The target is bacterial peptide deformylase.

Target sequence: MKNSPKSDQILLLGDPRLNEKSRELGQHELPYINEVVQELHDILFEFKAKYGAFRAIAAPQIGEMIRLIYMNIDHPLIIINPSFSYLSEDKLELWDDCMCFPNLLVKVERHQSCLMEYFDEHFEKQQINAEGALSELLQHEYDHLEGILATQRAIDKQSFRWRKTMNSSL

Starting minibinder sequence: SDEPVWDVLEAEAKEMIEEAKEILRENGISTKELEEGVKDIKERLKEAREKGDLYAYYKLVVELQAYIEEFLEEQLQ

Folding the sequences together gives this model.
């Protein structure tokens, strides 16, 4: 019988662990990584079912302080030890949301495009070239690995908006 | 620095209450019961901020929203 993750496993705004920098993973840890990926998947899909959105989740958001991101837009994408080899000079302003503060939207500035290098679930080198919303998503999840929340990247004091319902059908 | 987040959450909590009062007034309903009902949460918000406990503060703002939403649903049925 598989233990189902619960939405209450997500660390909420104010939890000091969300500000810790996560450690890199080694190839010998793949069995452990696969277990965490399953937890991330289950939690992400609970949030999708409950709230109608969310496309990715970083391991630190569930208290696993490792450099691992799980993304699932159309297909699963496992991102281990990511880094940016390119960030555009052009920027976008976007309203970000986060599982760590579901009722809060934060207006942030992100690089319009980026090139992320990472290791996949076989510990093979991969890269993803992203623009617009995907570029923003990757930067948001990468920040979690650095212990940075979107609330810390707000453009100004007017860049916060309370969202009374978490249901956002997208 | 979490200073902007503290101010934003505090402003939102105050605005939630004032918006609810306005809705009640527009419907000819006294605001007295709402004001009494939120007193405990408001005191706990003050205490959490004095302690620097952002985690507790954020949860209390979510709790306040839920309380107000349920209160308004009952009054406007």

All structures and outcomes here are computed predictions, not experimental measurements.

Problem 1. E12, in the binder's first helix, packs against target W162. Is E12L predicted to impair binding?

Solution. Yes, predicted binding is impaired, and the starting design remains the parent. Leucine still touches W162, but the salt bridge from binder E19 to target K164 disappears. The site may suit a polar tip better than a purely hydrophobic one.

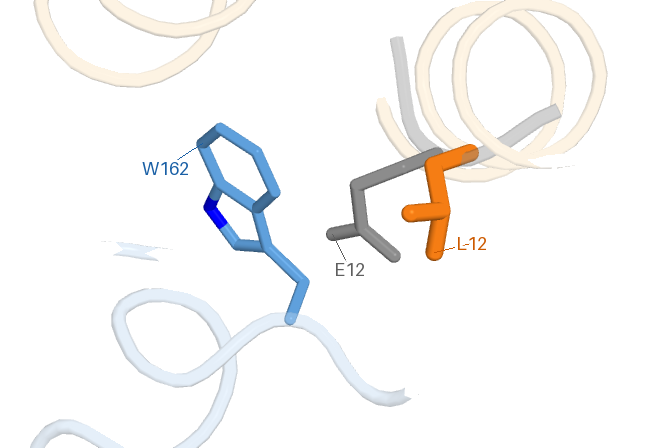
E12L beside target W162, with the old side chain gray, the new one orange and the target blue. Here and below, any dashes link polar atoms that lie close in one sampled model; the description keeps to bonds found in a majority of the models.

Problem 2. Binder M16, one turn further along, also rests on target W162. Would you expect M16F to help the binder engage the target?

Solution. No, predicted engagement is about the same, so the parent stays. Phenylalanine keeps the W162 contact, and its ring apparently adds little. The E19 salt bridge vanishes here too, so that loss alone is unlikely to explain step 1.

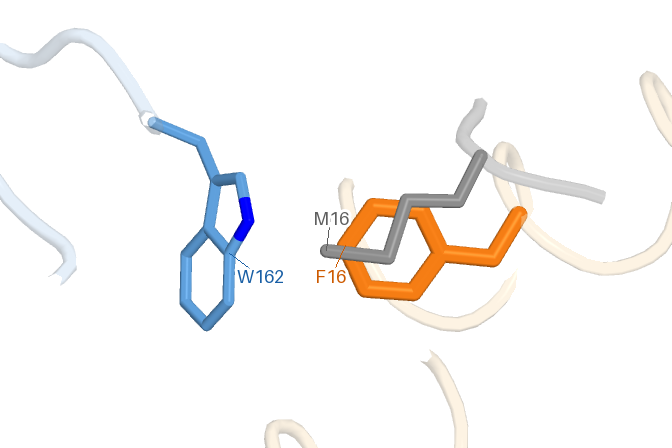
M16F beside target W162.

Problem 3. P4, near the start of the binder's first helix, packs against target F160. Is the P4M variant predicted to bind more strongly?

Solution. Yes, it is predicted to be stronger and becomes the parent. Methionine trades F160 for the target's A154, I155, D156 and K157. Binder D7 and V8 also pick up K157, D7 through a salt bridge, while E19 loses its own. The longer, flexible side chain probably reaches surface that proline cannot.

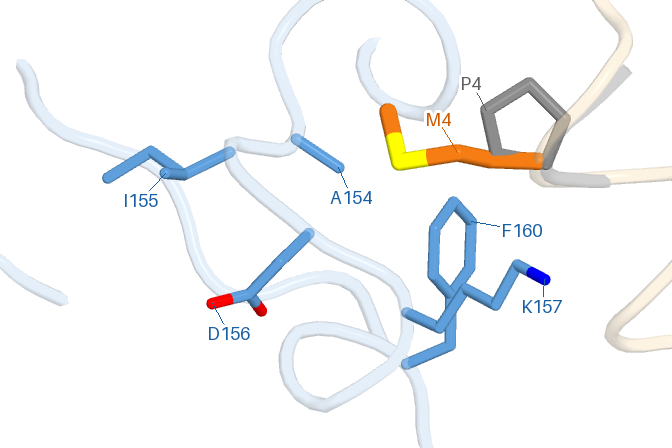
P4M with target A154, I155, D156, K157 and F160.

Problem 4. Binder E12 still lies against target W162. In the model, does E12Q improve binding, or is it a liability?

Solution. Neither; it is predicted to be neutral and is not kept. Glutamine preserves the W162 contact. Binder E69 gains a salt bridge to target K164, and binder M4 swaps target A154 for F160. Position 12 seems not to need a negative charge.

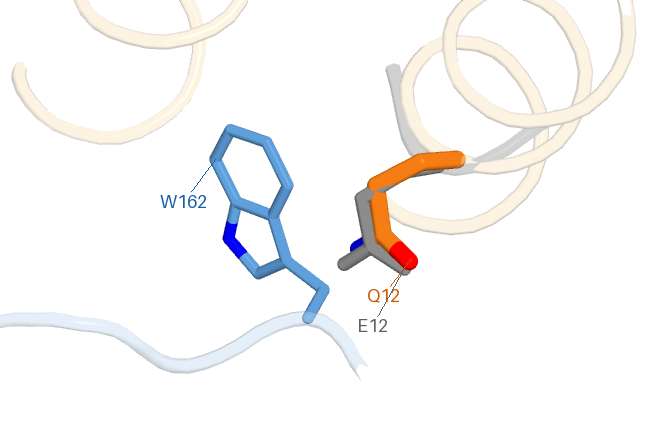
E12Q beside target W162.

Problem 5. The parent carries P4M, with binder E12 on target W162. In this background, is E12L predicted to impair binding?

Solution. Yes, predicted binding suffers again, and the parent stands. Leucine keeps W162 and binder M4 gains target F160, so the contacts do not explain the decline. Since glutamine is tolerated, polarity may be what matters.

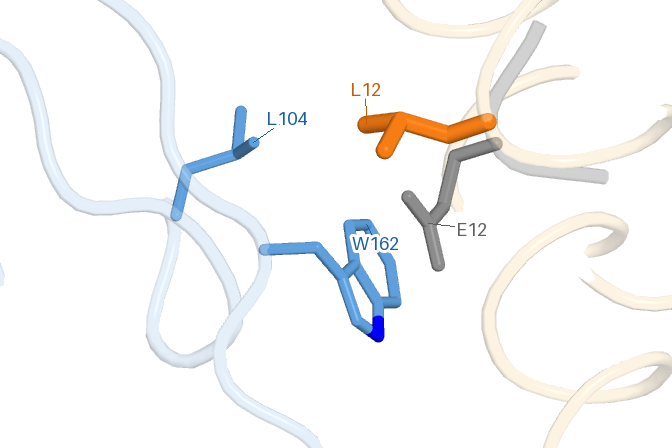
E12L with target L104 and W162.

Problem 6. Y55, in the binder's third helix, packs against the target loop residues L12, G14 and D15. Would you expect Y55H to help engagement?

Solution. No, modelled engagement seems unaffected, and tyrosine stays. Histidine touches the same residues, suggesting that the smaller ring does much the same job.

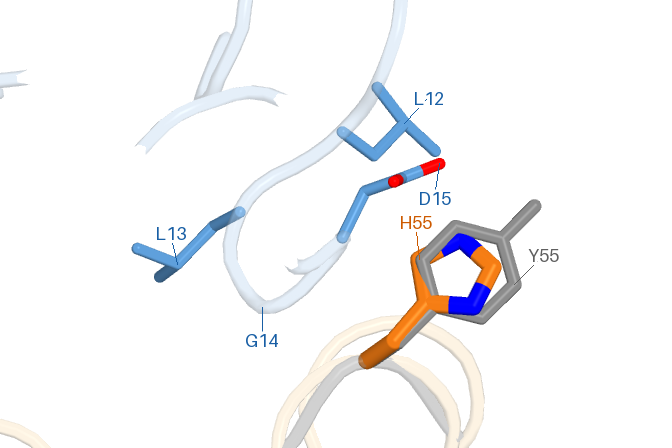
Y55H with target L12, L13, G14 and D15.

Problem 7. V8, in the binder's first helix, touches target K157 and F160. Is the V8F variant a stronger binder in the prediction?

Solution. Yes, it is predicted to be stronger, making P4M/V8F the parent. Phenylalanine spans the target strand residues L104, F160, R161 and W162. Binder D2 gains a hydrogen bond to target Q152 and binder M4 reaches F160, although binder D7 lets go of K157. The ring likely covers a hydrophobic patch too broad for valine.

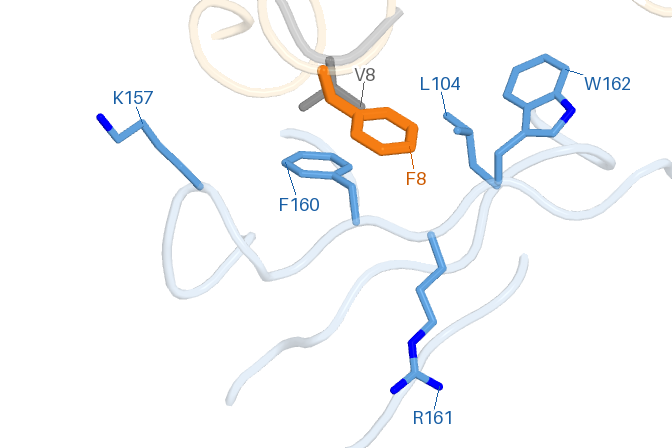
V8F with target L104, K157, F160, R161 and W162.

Problem 8. Binder F8 lies across target L104, F160, R161 and W162. Is F8D predicted to improve binding, or to be a liability?

Solution. It is a severe liability in the prediction, so F8 is retained. Aspartate makes no lasting target contact, and the binder docks differently. A short, charged side chain is probably a poor match for this largely nonpolar patch.

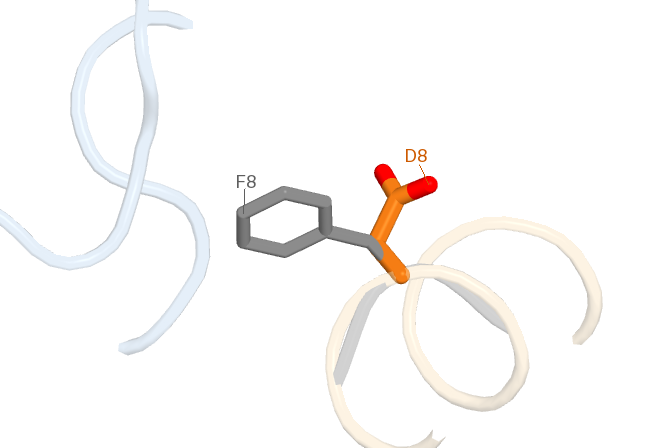
F8D, with the old binder laid onto the new pose and no target residue near enough to draw.

Problem 9. L54, in the binder's third helix, packs against target L13 and G14. Is L54V predicted to impair binding?

Solution. Yes, predicted binding is greatly impaired, and leucine stays. Valine only grazes those residues. Binder D2, M4 and Y55 also lose contact with target Q152, A154 and D15, respectively. Leucine's reach may help seat the whole binder.

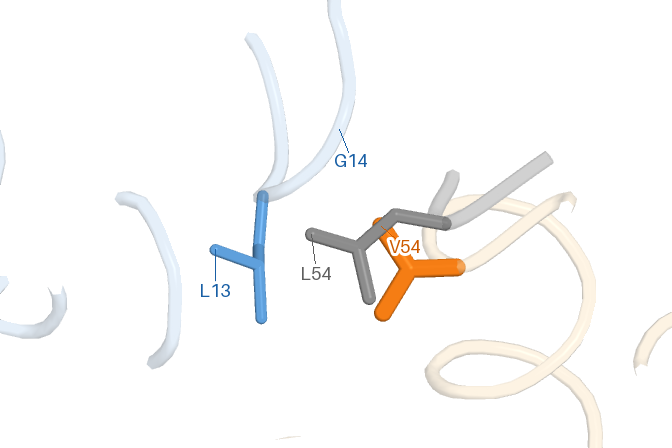
L54V with target L13 and G14.

Problem 10. E69, further along the binder's third helix, just brushes target K164. Would you expect E69K to help engagement?

Solution. No, computed engagement is essentially unchanged, and the substitution is dropped. Lysine finds no steady partner, and binder Q65 stops packing against K164. Tolerance of a charge reversal suggests that this position contributes little.

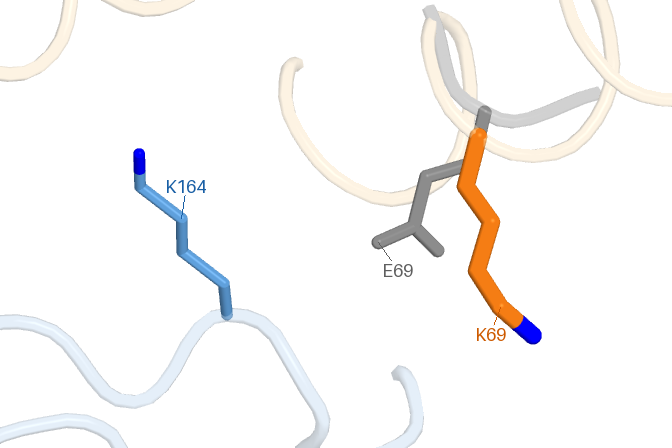
E69K near target K164.

Problem 11. Binder Y55 still rests on target L12, G14 and D15. Is the Y55N variant predicted to be a stronger binder?

Solution. Yes, the model favors it, and P4M/V8F/Y55N becomes the parent. Asparagine hydrogen-bonds to the backbone of target L12 and L13 while still packing against G14 and D15. Its compact amide probably meets the loop's backbone in a way that neither the tyrosine nor the histidine ring does.

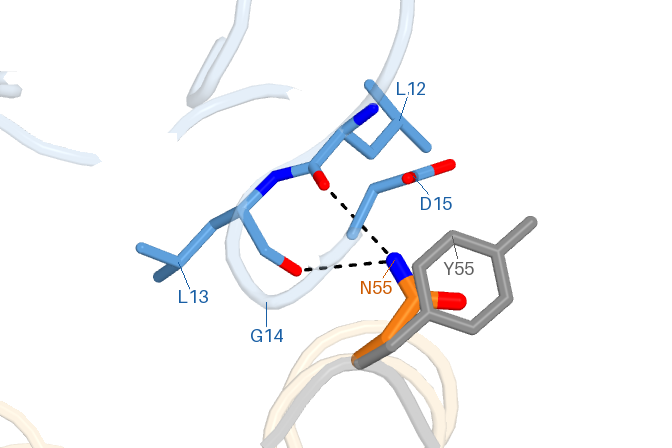
Y55N with target L12, L13, G14 and D15.

Problem 12. Y58, in the binder's third helix, packs against target L12, L13, F101, P102 and W162, and hydrogen-bonds to the backbone and side chain of N103. In the model, does Y58W improve binding, or is it a liability?

Solution. It is a major predicted liability, and the parent is unchanged. Tryptophan keeps most of the packing but loses F101 and the bonds to N103. Binder N55 loses its bond to target L12, binder K59 its packing there, and binder D2 its bond to target Q152. The bulkier ring, lacking tyrosine's hydroxyl, likely fits this site poorly.

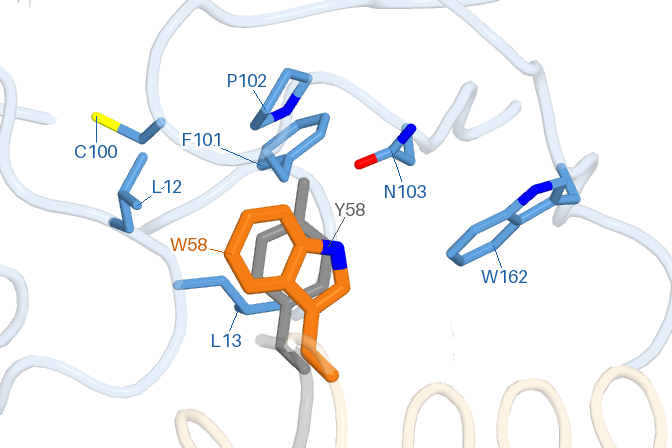
Y58W with target L12, L13, C100, F101, P102, N103 and W162.

Problem 13. S1, at the binder's N-terminus, makes only glancing contact with target Q152. Is S1A predicted to impair binding?

Solution. No; predicted binding is left intact, though with no gain the parent stays. Alanine is just as loosely engaged, and binder D2 loses its bond to Q152. Neither that bond nor the serine hydroxyl appears essential.

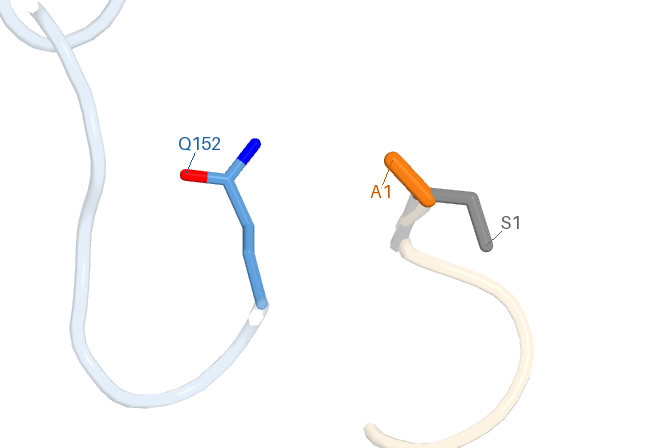
S1A near target Q152.

Problem 14. Binder L54 still sits against target L13 and G14. Would you expect L54P to help engagement?

Solution. No, it is predicted to hinder engagement and is discarded. Proline touches only G14. Binder N55 loses its bond to target L12, while binder D2 and M4 lose target Q152 and A154. As with valine, a shorter side chain probably fails to cover L13, though the contacts do not explain why valine fares worse.

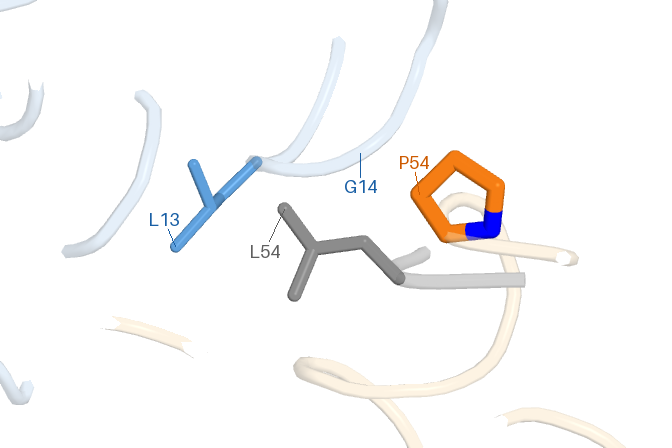
L54P with target L13 and G14.

Problem 15. V62, in the binder's third helix, packs against target W162. Is the V62L variant predicted to bind more strongly?

Solution. No, it is predicted to bind about as well and is not adopted. Leucine adds contact with target N103, but binder Y58 exchanges its N103 hydrogen bonds for one to the backbone of target P102, and binder Q65 stops packing against target K164. Gains and losses may cancel.

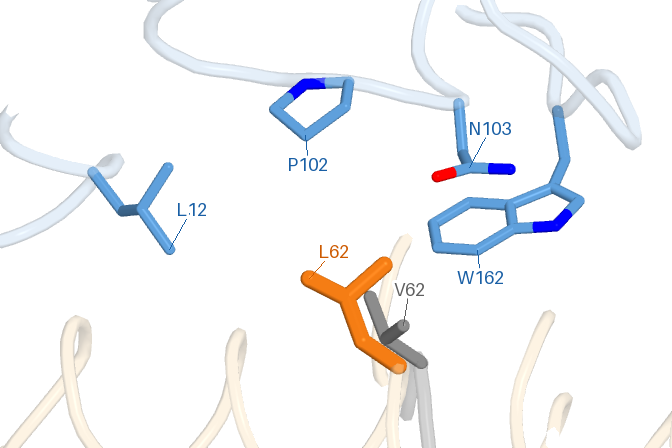
V62L with target L12, P102, N103 and W162.

The best design overall is P4M/V8F/Y55N, with a confidently modelled interface and far better predicted binding than the start.

Final sequence: SDEMVWDFLEAEAKEMIEEAKEILRENGISTKELEEGVKDIKERLKEAREKGDLNAYYKLVVELQAYIEEFLEEQLQ

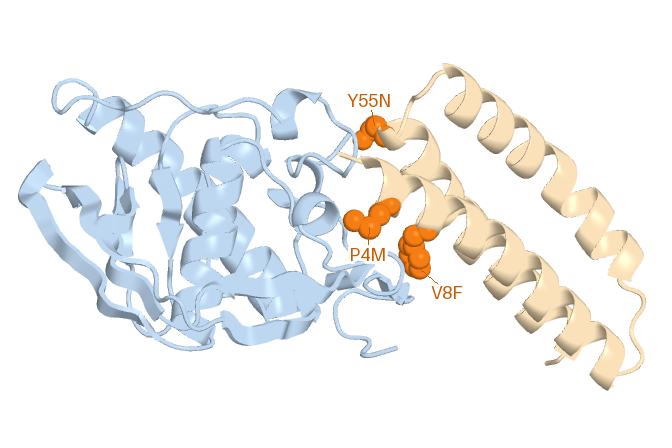
The final complex, with the target pale blue, the binder pale orange and the side chains that differ from the start as orange spheres.

Against this target, the predictions favor broad coverage of the strand bearing F160 and W162, together with a close fit to the L12–D15 and F101–N103 loops. In the binder's first helix, that means a long, flexible side chain such as methionine at position 4, an aromatic ring at 8, and polar glutamate or glutamine at 12. In the third helix, it means leucine at 54, a small amide at 55 to bond with the target backbone, and tyrosine at 58 for both packing and hydrogen bonding. Binder L9, V61 and Q65 also surround target W162, but are untested.

Binder positions 1, 16, 62 and 69 tolerate the substitutions tried without predicted benefit. The models argue against aspartate at 8, shorter side chains at 54 and tryptophan at 58, and less strongly against leucine at 12.